User: A binder for this site on PurS, a subunit of bacterial phosphoribosylformylglycinamidine synthase, must cover hydrophobic side chains that lie among charges and polar loop groups. What chemistry suits that mixture?

The target sequence is: MMAAYLARVYVSLKPTVNDPQGNTIADGLRSLGFGEVGGVRAGKYIEVRLTAASAEEARGRIDAMCDKLLANPIIETYRFEVEDQPGG

The starting minibinder, 90 residues long, is: PSKAFVERVFKKYEKELKKYQKIMEAQGYPKEYLEGFLEMAKRAAAEGQPDEVLEGLFELNIGGKVGISEKDKEELRKLVLKIIREAKSQ

Here is the predicted structure of the unmutated complex.
């Protein structure tokens, strides 16, 4: 029996990878008066809705999606959380 | 197509791809940004994945990056699609 799941996927740059987008954001924040900003790292938050026979199967599918599409393994790491979606 | 064949087709366009690597490096993106995208694209091509997978890879890796002009992004997208389609048409 298939059930509905929501996966919350968090993709971020590895710590040693330069982040020009984050640097631009940090500059903007300092220009707005937030001079205490030491740095910014920008990442991706991705919600995936899927069906699977179990939460464990859903996690395996999300991991495969990250490997094949959602994350660039050379520069990024990912983590995710899978939750039931009762009532679809 | 085999991964080795896909790699050879990408090698034909090495000079063109290097243009975009230099553009990205000039904006602070180390070479691994483009290299990682290209490796995922090559793998997708070797697996016979449809163009929609490449479009997703492009959006996630290139499309949203600051500091790279929309013209350069579009030219890179078209170049990679051309290479992928050539590799698939065997």
């Amino acid at each position: 029996m298939m059930a509905a799941y929501l996966a919350r996927v968090y993709v971020s740059l590895k710590p040693t990878v330069n982040d020009p987008q984050g640097n631009t954001i940090a500059d903007g924040l300092r220009s707005l008066g937030f001079g205490e900003v030491g740095g910014v790292r920008a990442g991706k938050y991705i919600e995936v809705r899927l069906t699977a026979a179990s939460a464990e199967e859903a996690r395996g599918r999300i991991d495969a999606m990250c490997d094949k599409l959602l994350a660039n393994p050379i520069i990024e790491t990912y983590r995710f959380e899978v939750e039931d979606q009762p009532g679809g | 197509p085999s991964k080795a064949f896909v790699e050879r087709v990408f090698k034909k366009y090495e000079k063109e791809l290097k243009k975009y690597q230099k553009i990205m490096e000039a904006q602070g993106y180390p070479k691994e940004y483009l290299e990682g995208f290209l490796e995922m694209a090559k793998r997708a091509a070797a697996e016979g994945q449809p163009d929609e997978v490449l479009e997703g890879l492009f959006e996630l890796n290139i499309g949203g990056k600051v500091g790279i002009s929309e013209k350069d992004k579009e030219e890179l997208r078209k170049l990679v699609l051309k290479i992928i389609r050539e590799a698939k048409s065997q």

Reply: All structures and outcomes here are computed, with each mutation's effect inferred from a modelled interface rather than measured. Each trial is compared with the parent sequence, the best design up to that point.

User: Binder loop residue K65 has no steady target contact. Would K65->Q be a gain or a loss for binding?

Reply: Neither one, as predicted, so the parent sequence stays. Q65 also lacks a steady partner. Binder P30 and V66 gain contacts with target V17 and P20, respectively, without evident benefit.

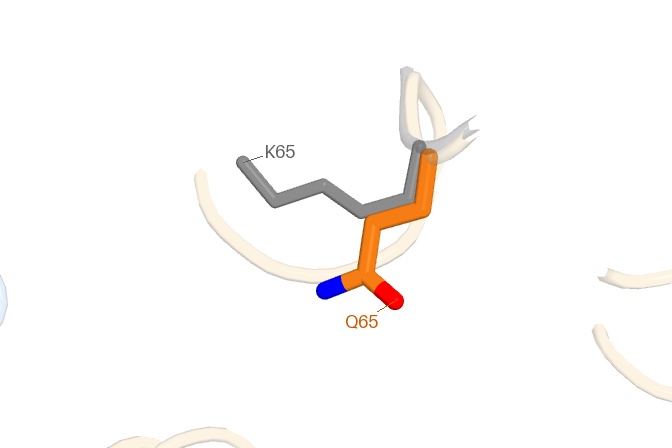
K65->Q is shown with the old side chain gray and the new one orange; target residues, blue in close-ups, are too distant to appear. Each close-up shows one of several predicted models, with close polar atoms joined by dashes; the discussion ignores those that don't recur across predictions.

User: F37, in binder helix 2, only grazes target N72. Is the F37->A variant a weaker or stronger partner?

Reply: Weaker, the prediction suggests. A37 still grazes N72, so contacts don't explain it. The ring may support the binder's own fold.

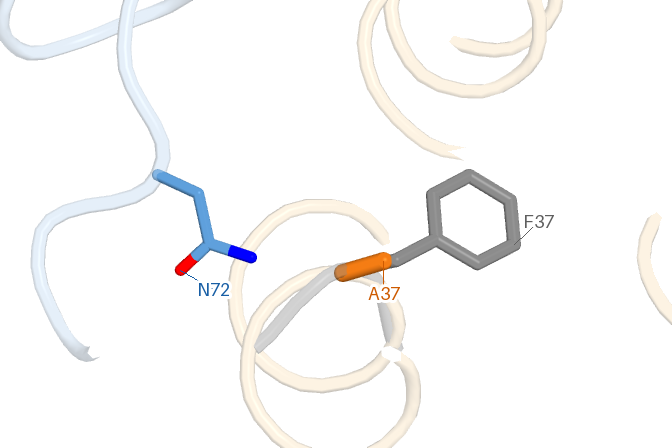
F37->A is shown with target N72.

User: Binder loop residue Y29 rests on target P20. In helix 2, E32 lies against target I74, E35 brushes I74, and G36 brushes N72 and I74. Would Y29->W, E32->Y, E35->L and G36->F together make binding worse or better?

Reply: Worse, by prediction. No reliable binding arrangement emerges. The added bulk may crowd the target's loops, but no single mutation can be blamed.

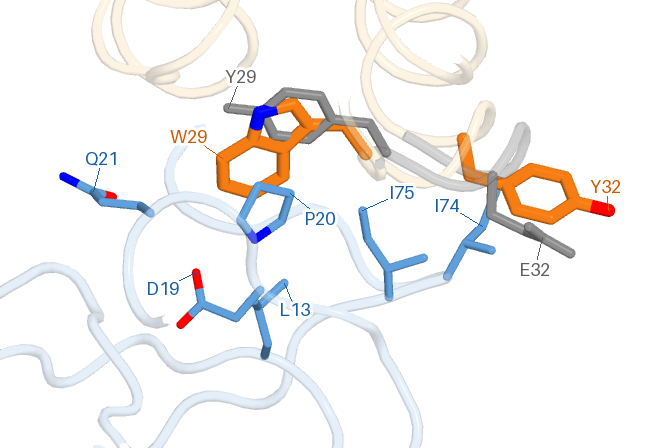
Y29->W and E32->Y are shown with target L13, D19, P20, Q21, I74 and I75.

User: Q27, in binder helix 1, lightly touches target P20. Is Q27->K predicted to improve on the parent sequence?

Reply: Yes, an improvement, and it is carried forward. K27 touches P20 just as lightly, leaving the gain unexplained by contacts.

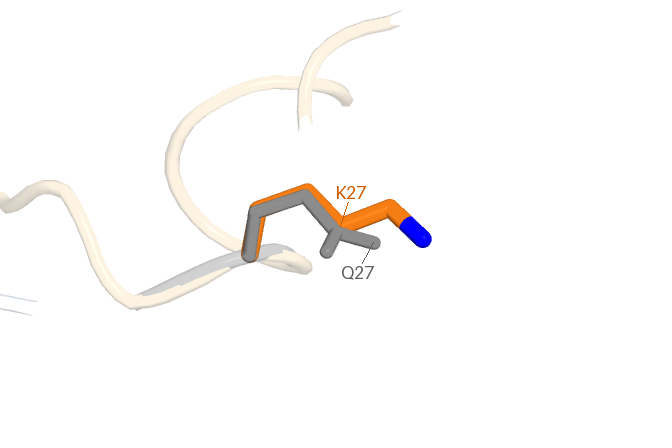
Q27->K is shown with no target residue near enough to draw.

User: L60, in binder helix 3, sits against target L69 and L70, and its backbone hydrogen-bonds to K44. Is L60->W expected to enhance or reduce affinity?

Reply: It is expected to reduce it. W60 keeps those contacts and adds packing against target K44 and I46. The large ring may fit less comfortably than leucine despite touching more.

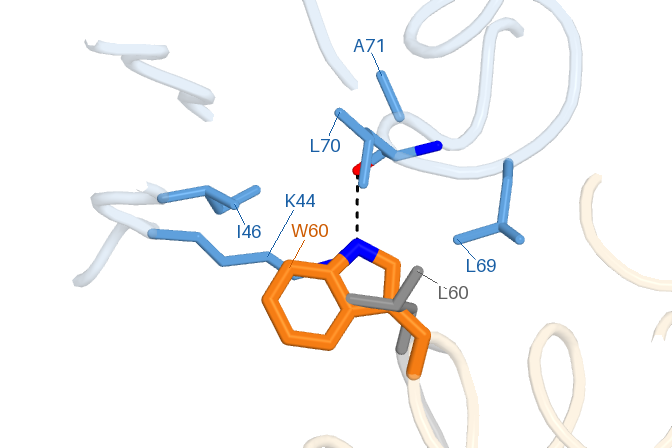
L60->W is shown with target K44, I46, L69, L70 and A71.

User: L81, in binder helix 4, makes no lasting target contact. Does L81->K strengthen binding?

Reply: No, predicted binding stays about the same, and L81 remains. Lysine makes no lasting contact either, which probably explains the indifference.

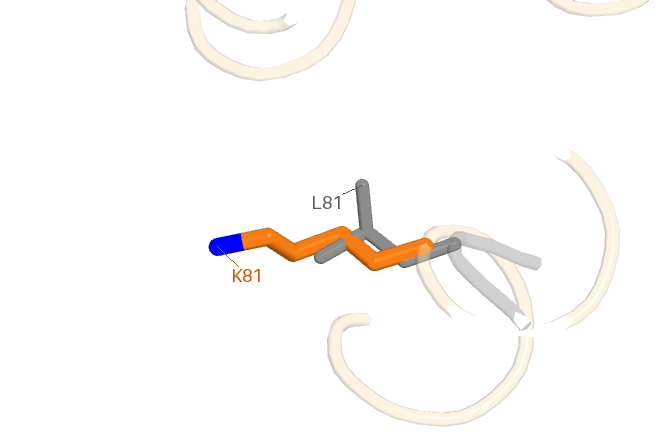
L81->K is shown with no target residue in drawing range.

User: In binder helix 2, M40 nestles against target L69, A71, N72 and P73, R43 forms a salt bridge with D67 and hydrogen-bonds to its backbone, and E47 pairs with K68. Would M40->S, R43->W and E47->R, plus L60->Y beside target L69 and L70, be a gain or a loss?

Reply: A large predicted loss. The binder cannot be placed with confidence. Shrinking a hydrophobic side chain and removing both salt bridges are plausible causes, though their effects cannot be separated from the tyrosine's.

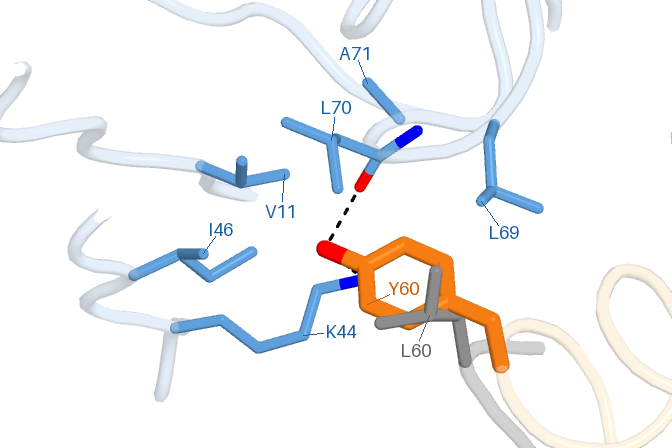
L60->Y is shown with target V11, K44, I46, L69, L70 and A71.

User: Binder loop residue P30 skims target V17 and N18. Is the P30->D variant a weaker or stronger partner?

Reply: Stronger, it appears from the prediction, and D30 joins the parent sequence. It hydrogen-bonds to the backbone of target N18, probably offering an acceptor that proline's side chain lacks.

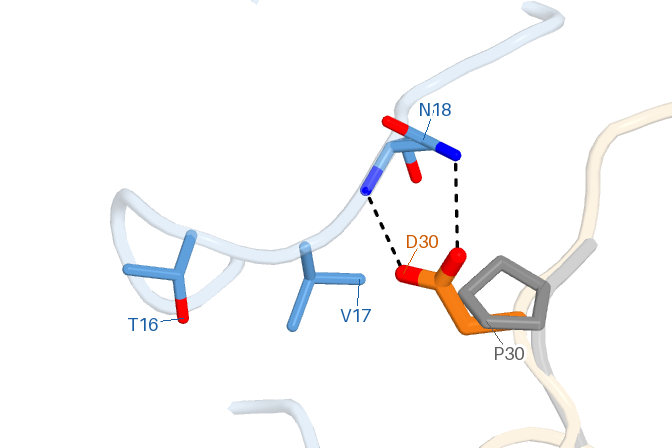
P30->D is shown with target T16, V17 and N18.

User: N61, in binder helix 3, hydrogen-bonds to target N72. Would N61->S make binding worse or better?

Reply: Worse, as modelled. S61 has no steady target contact, presumably because serine is too short to reach N72.

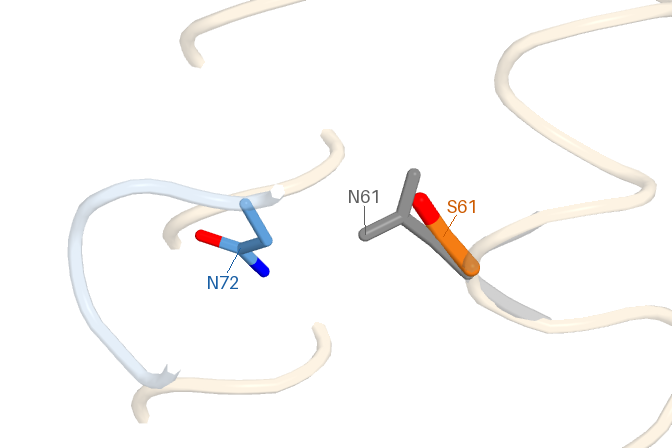
N61->S is shown with target N72.

User: Y33, in binder helix 2, lies against target L13, V17 and I75. It hydrogen-bonds to the N18 backbone, while its own backbone bonds to N72. Is Y33->L predicted to be an improvement?

Reply: No, a step backward. L33 retains only the I75 contact and the N72 bond. Elsewhere, binder K65 gains hydrogen bonds to target Q21 and the A42 backbone, while binder V66 leaves Q21. Leucine apparently cannot span the patch that tyrosine covers.

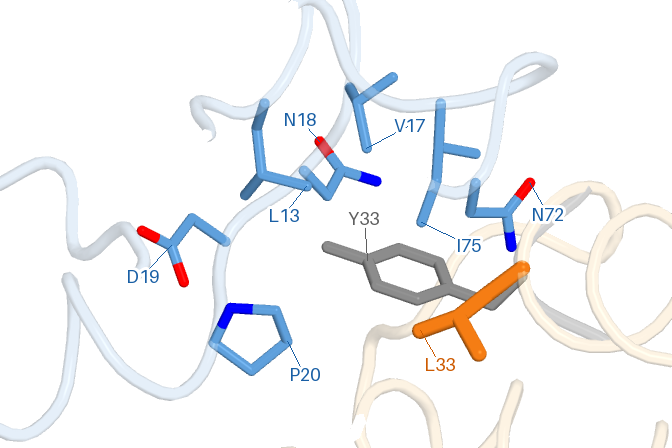
Y33->L is shown with target residues including L13, V17, N18, N72 and I75.

User: Binder loop residues Y29 and V66 contact target P20 and Q21, respectively. Binder R43 pairs with target D67, and G56 in helix 3 grazes target L69. Are Y29->M, R43->Q, G56->N and V66->E together expected to enhance or reduce affinity?

Reply: They are expected to reduce it greatly. N56 settles against L69, but M29 hardly reaches P20, Q43 and E66 lack steady partners, and binder L60 loses its bond to target K44. These combined losses probably outweigh the new contact.

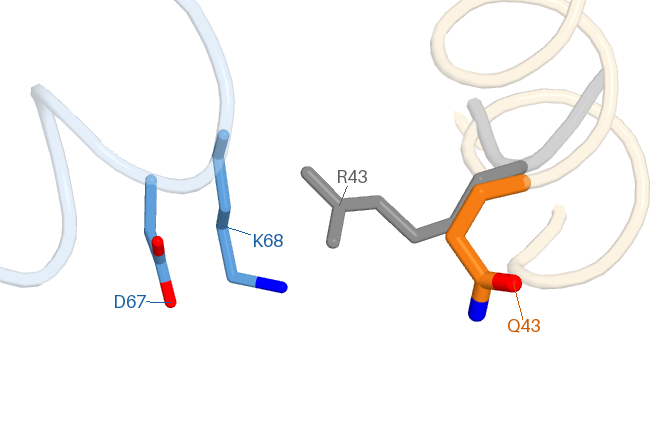
R43->Q is shown with target D67 and K68.

User: E32, in binder helix 2, leans on target I74. Does E32->S strengthen binding?

Reply: No, computed binding gets weaker. S32 merely brushes target N72, I74 and I75, and binder D30 loses its bond to N18. Glutamate's methylene groups may provide useful cover for isoleucine despite the charged tip.

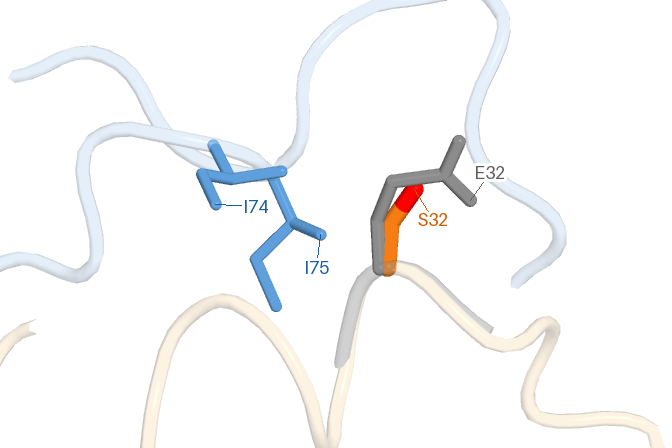
E32->S is shown with target I74 and I75.

User: In binder helix 2, L34 has no steady target contact, G36 skims target N72 and I74, and M40 covers L69 and A71 through P73. Would L34->V, G36->A and M40->A, with L60->V beside target L69 and L70, be a gain or a loss?

Reply: A large loss is predicted. V34 still has no partner. A36 gains packing against target N72, I74 and I75 and a backbone bond to N72, but A40 only grazes N72 and V60 loses L69. Binder E39 reaches target I74, while binder R43 loses packing against target D67 and approaches the like-charged K68. Uncovering L69 may contribute, although no mutation is isolated.

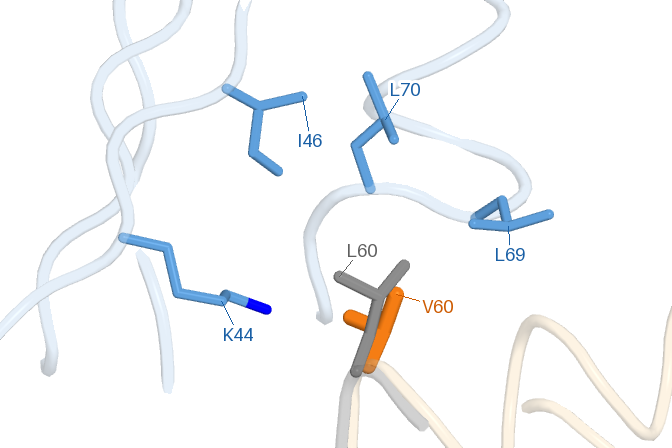
L60->V is shown with target K44, I46, L69 and L70.

User: Binder E32 and L60 rest on target I74 and the L69/L70 pair, respectively, while binder G36 skims N72 and I74, and G56 skims L69. Is the variant with E32->G, G36->M, G56->S and L60->Q a weaker or stronger partner?

Reply: Much weaker, the prediction suggests. Its placement is too uncertain to assign contacts. Lost packing at 32, crowding at 36 and polarity at 60 could all contribute.

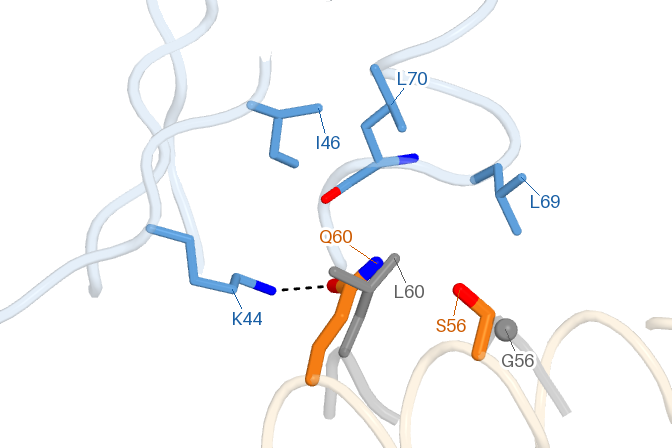
L60->Q and G56->S are shown with target K44, I46, L69 and L70.

User: Binder Y33 covers target L13, V17 and I75 and hydrogen-bonds with N18 and N72. Would Y33->F make binding worse or better?

Reply: Worse, by prediction. F33 keeps the hydrophobic contacts but loses both bonds. Since only the hydroxyl is removed, its link to the N18 backbone probably matters, consistent with the leucine trial.

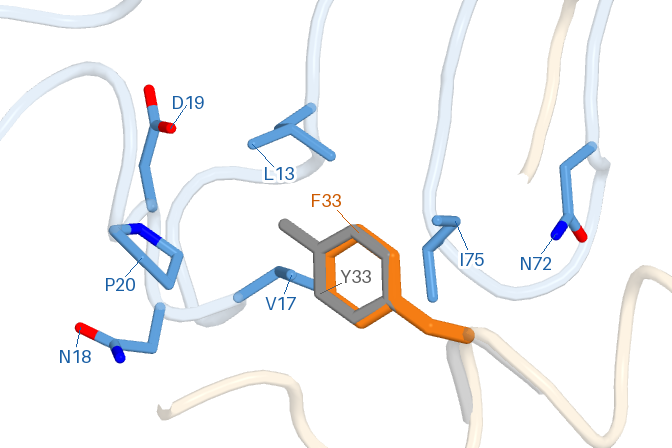
Y33->F is shown with target residues including L13, V17, N18, N72 and I75.

User: Binder F37 grazes target N72, while binder E59 in helix 3, K65 in a loop and I84 in helix 4 have no steady target contacts. Are F37->Y, E59->Y, K65->Q and I84->Y together predicted to be an improvement?

Reply: Yes, and all four are carried forward. Y37 still grazes N72 and the others remain without partners, so contacts offer no explanation. K65->Q alone is neutral in an earlier parent sequence, and the credit here stays with the group.

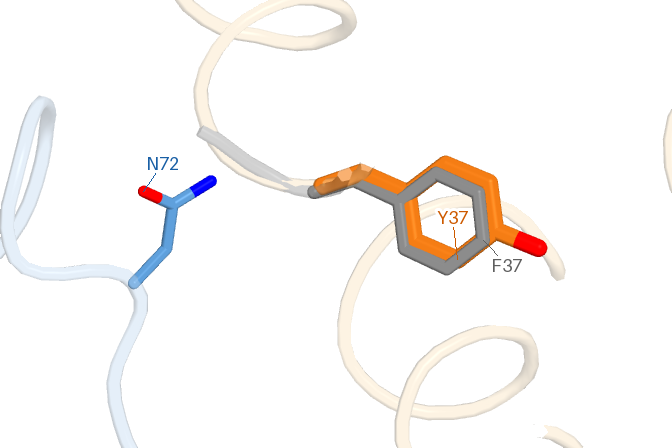
F37->Y is shown with target N72.

User: G36, in binder helix 2, just reaches target N72 and I74. Is G36->T expected to enhance or reduce affinity?

Reply: It is expected to reduce it sharply. T36 hydrogen-bonds to N72 and presses against I74, but binder M40 loses target L69 and A71, and binder R43 loses packing against D67. Threonine may wedge the helix away. Every combination replacing G36 also fares worse, which fits a need for close approach.

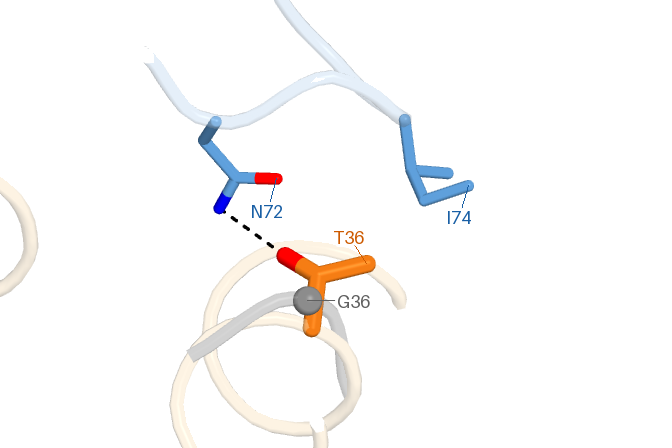
G36->T is shown with target N72 and I74.

User: L57, in binder helix 3, sits against target L69. Does L57->F strengthen binding?

Reply: No, modelled binding gets weaker. F57 still contacts L69 and binder E39 gains target I74, but binder M40 and R43 lose packing against target A71 and D67, respectively. The larger ring may displace helix 2.

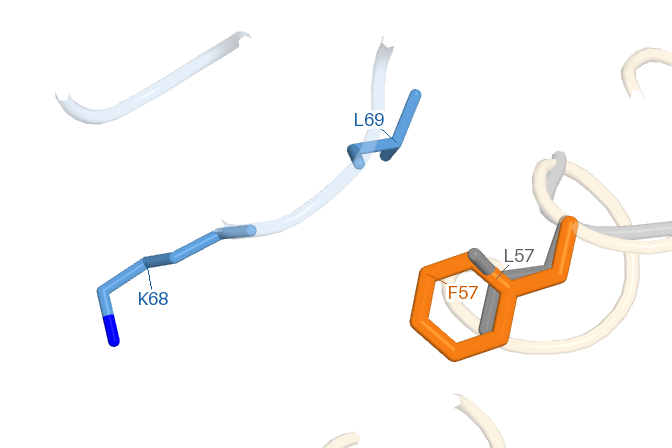
L57->F is shown with target K68 and L69.

User: Which design is best overall, and what does this target want from a binder?

Reply: The best carries Q27->K, P30->D, F37->Y, E59->Y, K65->Q and I84->Y. It is predicted to bind far better than the start, with a confidently modelled interface.

Its sequence is: PSKAFVERVFKKYEKELKKYQKIMEAKGYDKEYLEGYLEMAKRAAAEGQPDEVLEGLFYLNIGGQVGISEKDKEELRKLVLKIYREAKSQ

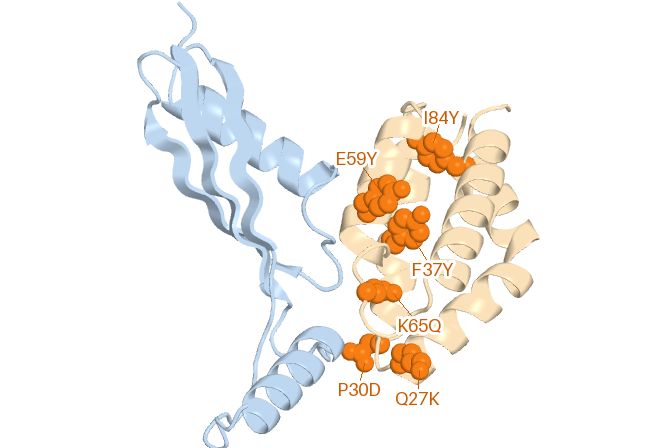
The final complex is shown with the target pale blue, the binder pale orange and side chains differing from the start as orange spheres.

The predictions favor moderately sized hydrophobic side chains around target L69 through P73, supplied by binder M40, L57 and L60. Polar partners border them, with binder R43 and E47 opposite target D67 and K68, and binder N61 reaching N72. Support for M40, R43 and E47 comes from contacts and combined mutations only.

Along the target's loops, they favor tyrosine at binder position 33 for both its ring and its hydroxyl, aspartate at 30 for the N18 backbone, and glutamate's length at 32 against I74. Binder G28, Y29 and V66 complete this edge against target N18, P20 and Q21.

They also favor keeping glycine at 36 and an aromatic ring at 37, while avoiding larger rings at 57 and 60 and shorter side chains at 32 and 61. An extra contact is a poor predicted trade when it disturbs the packing around it.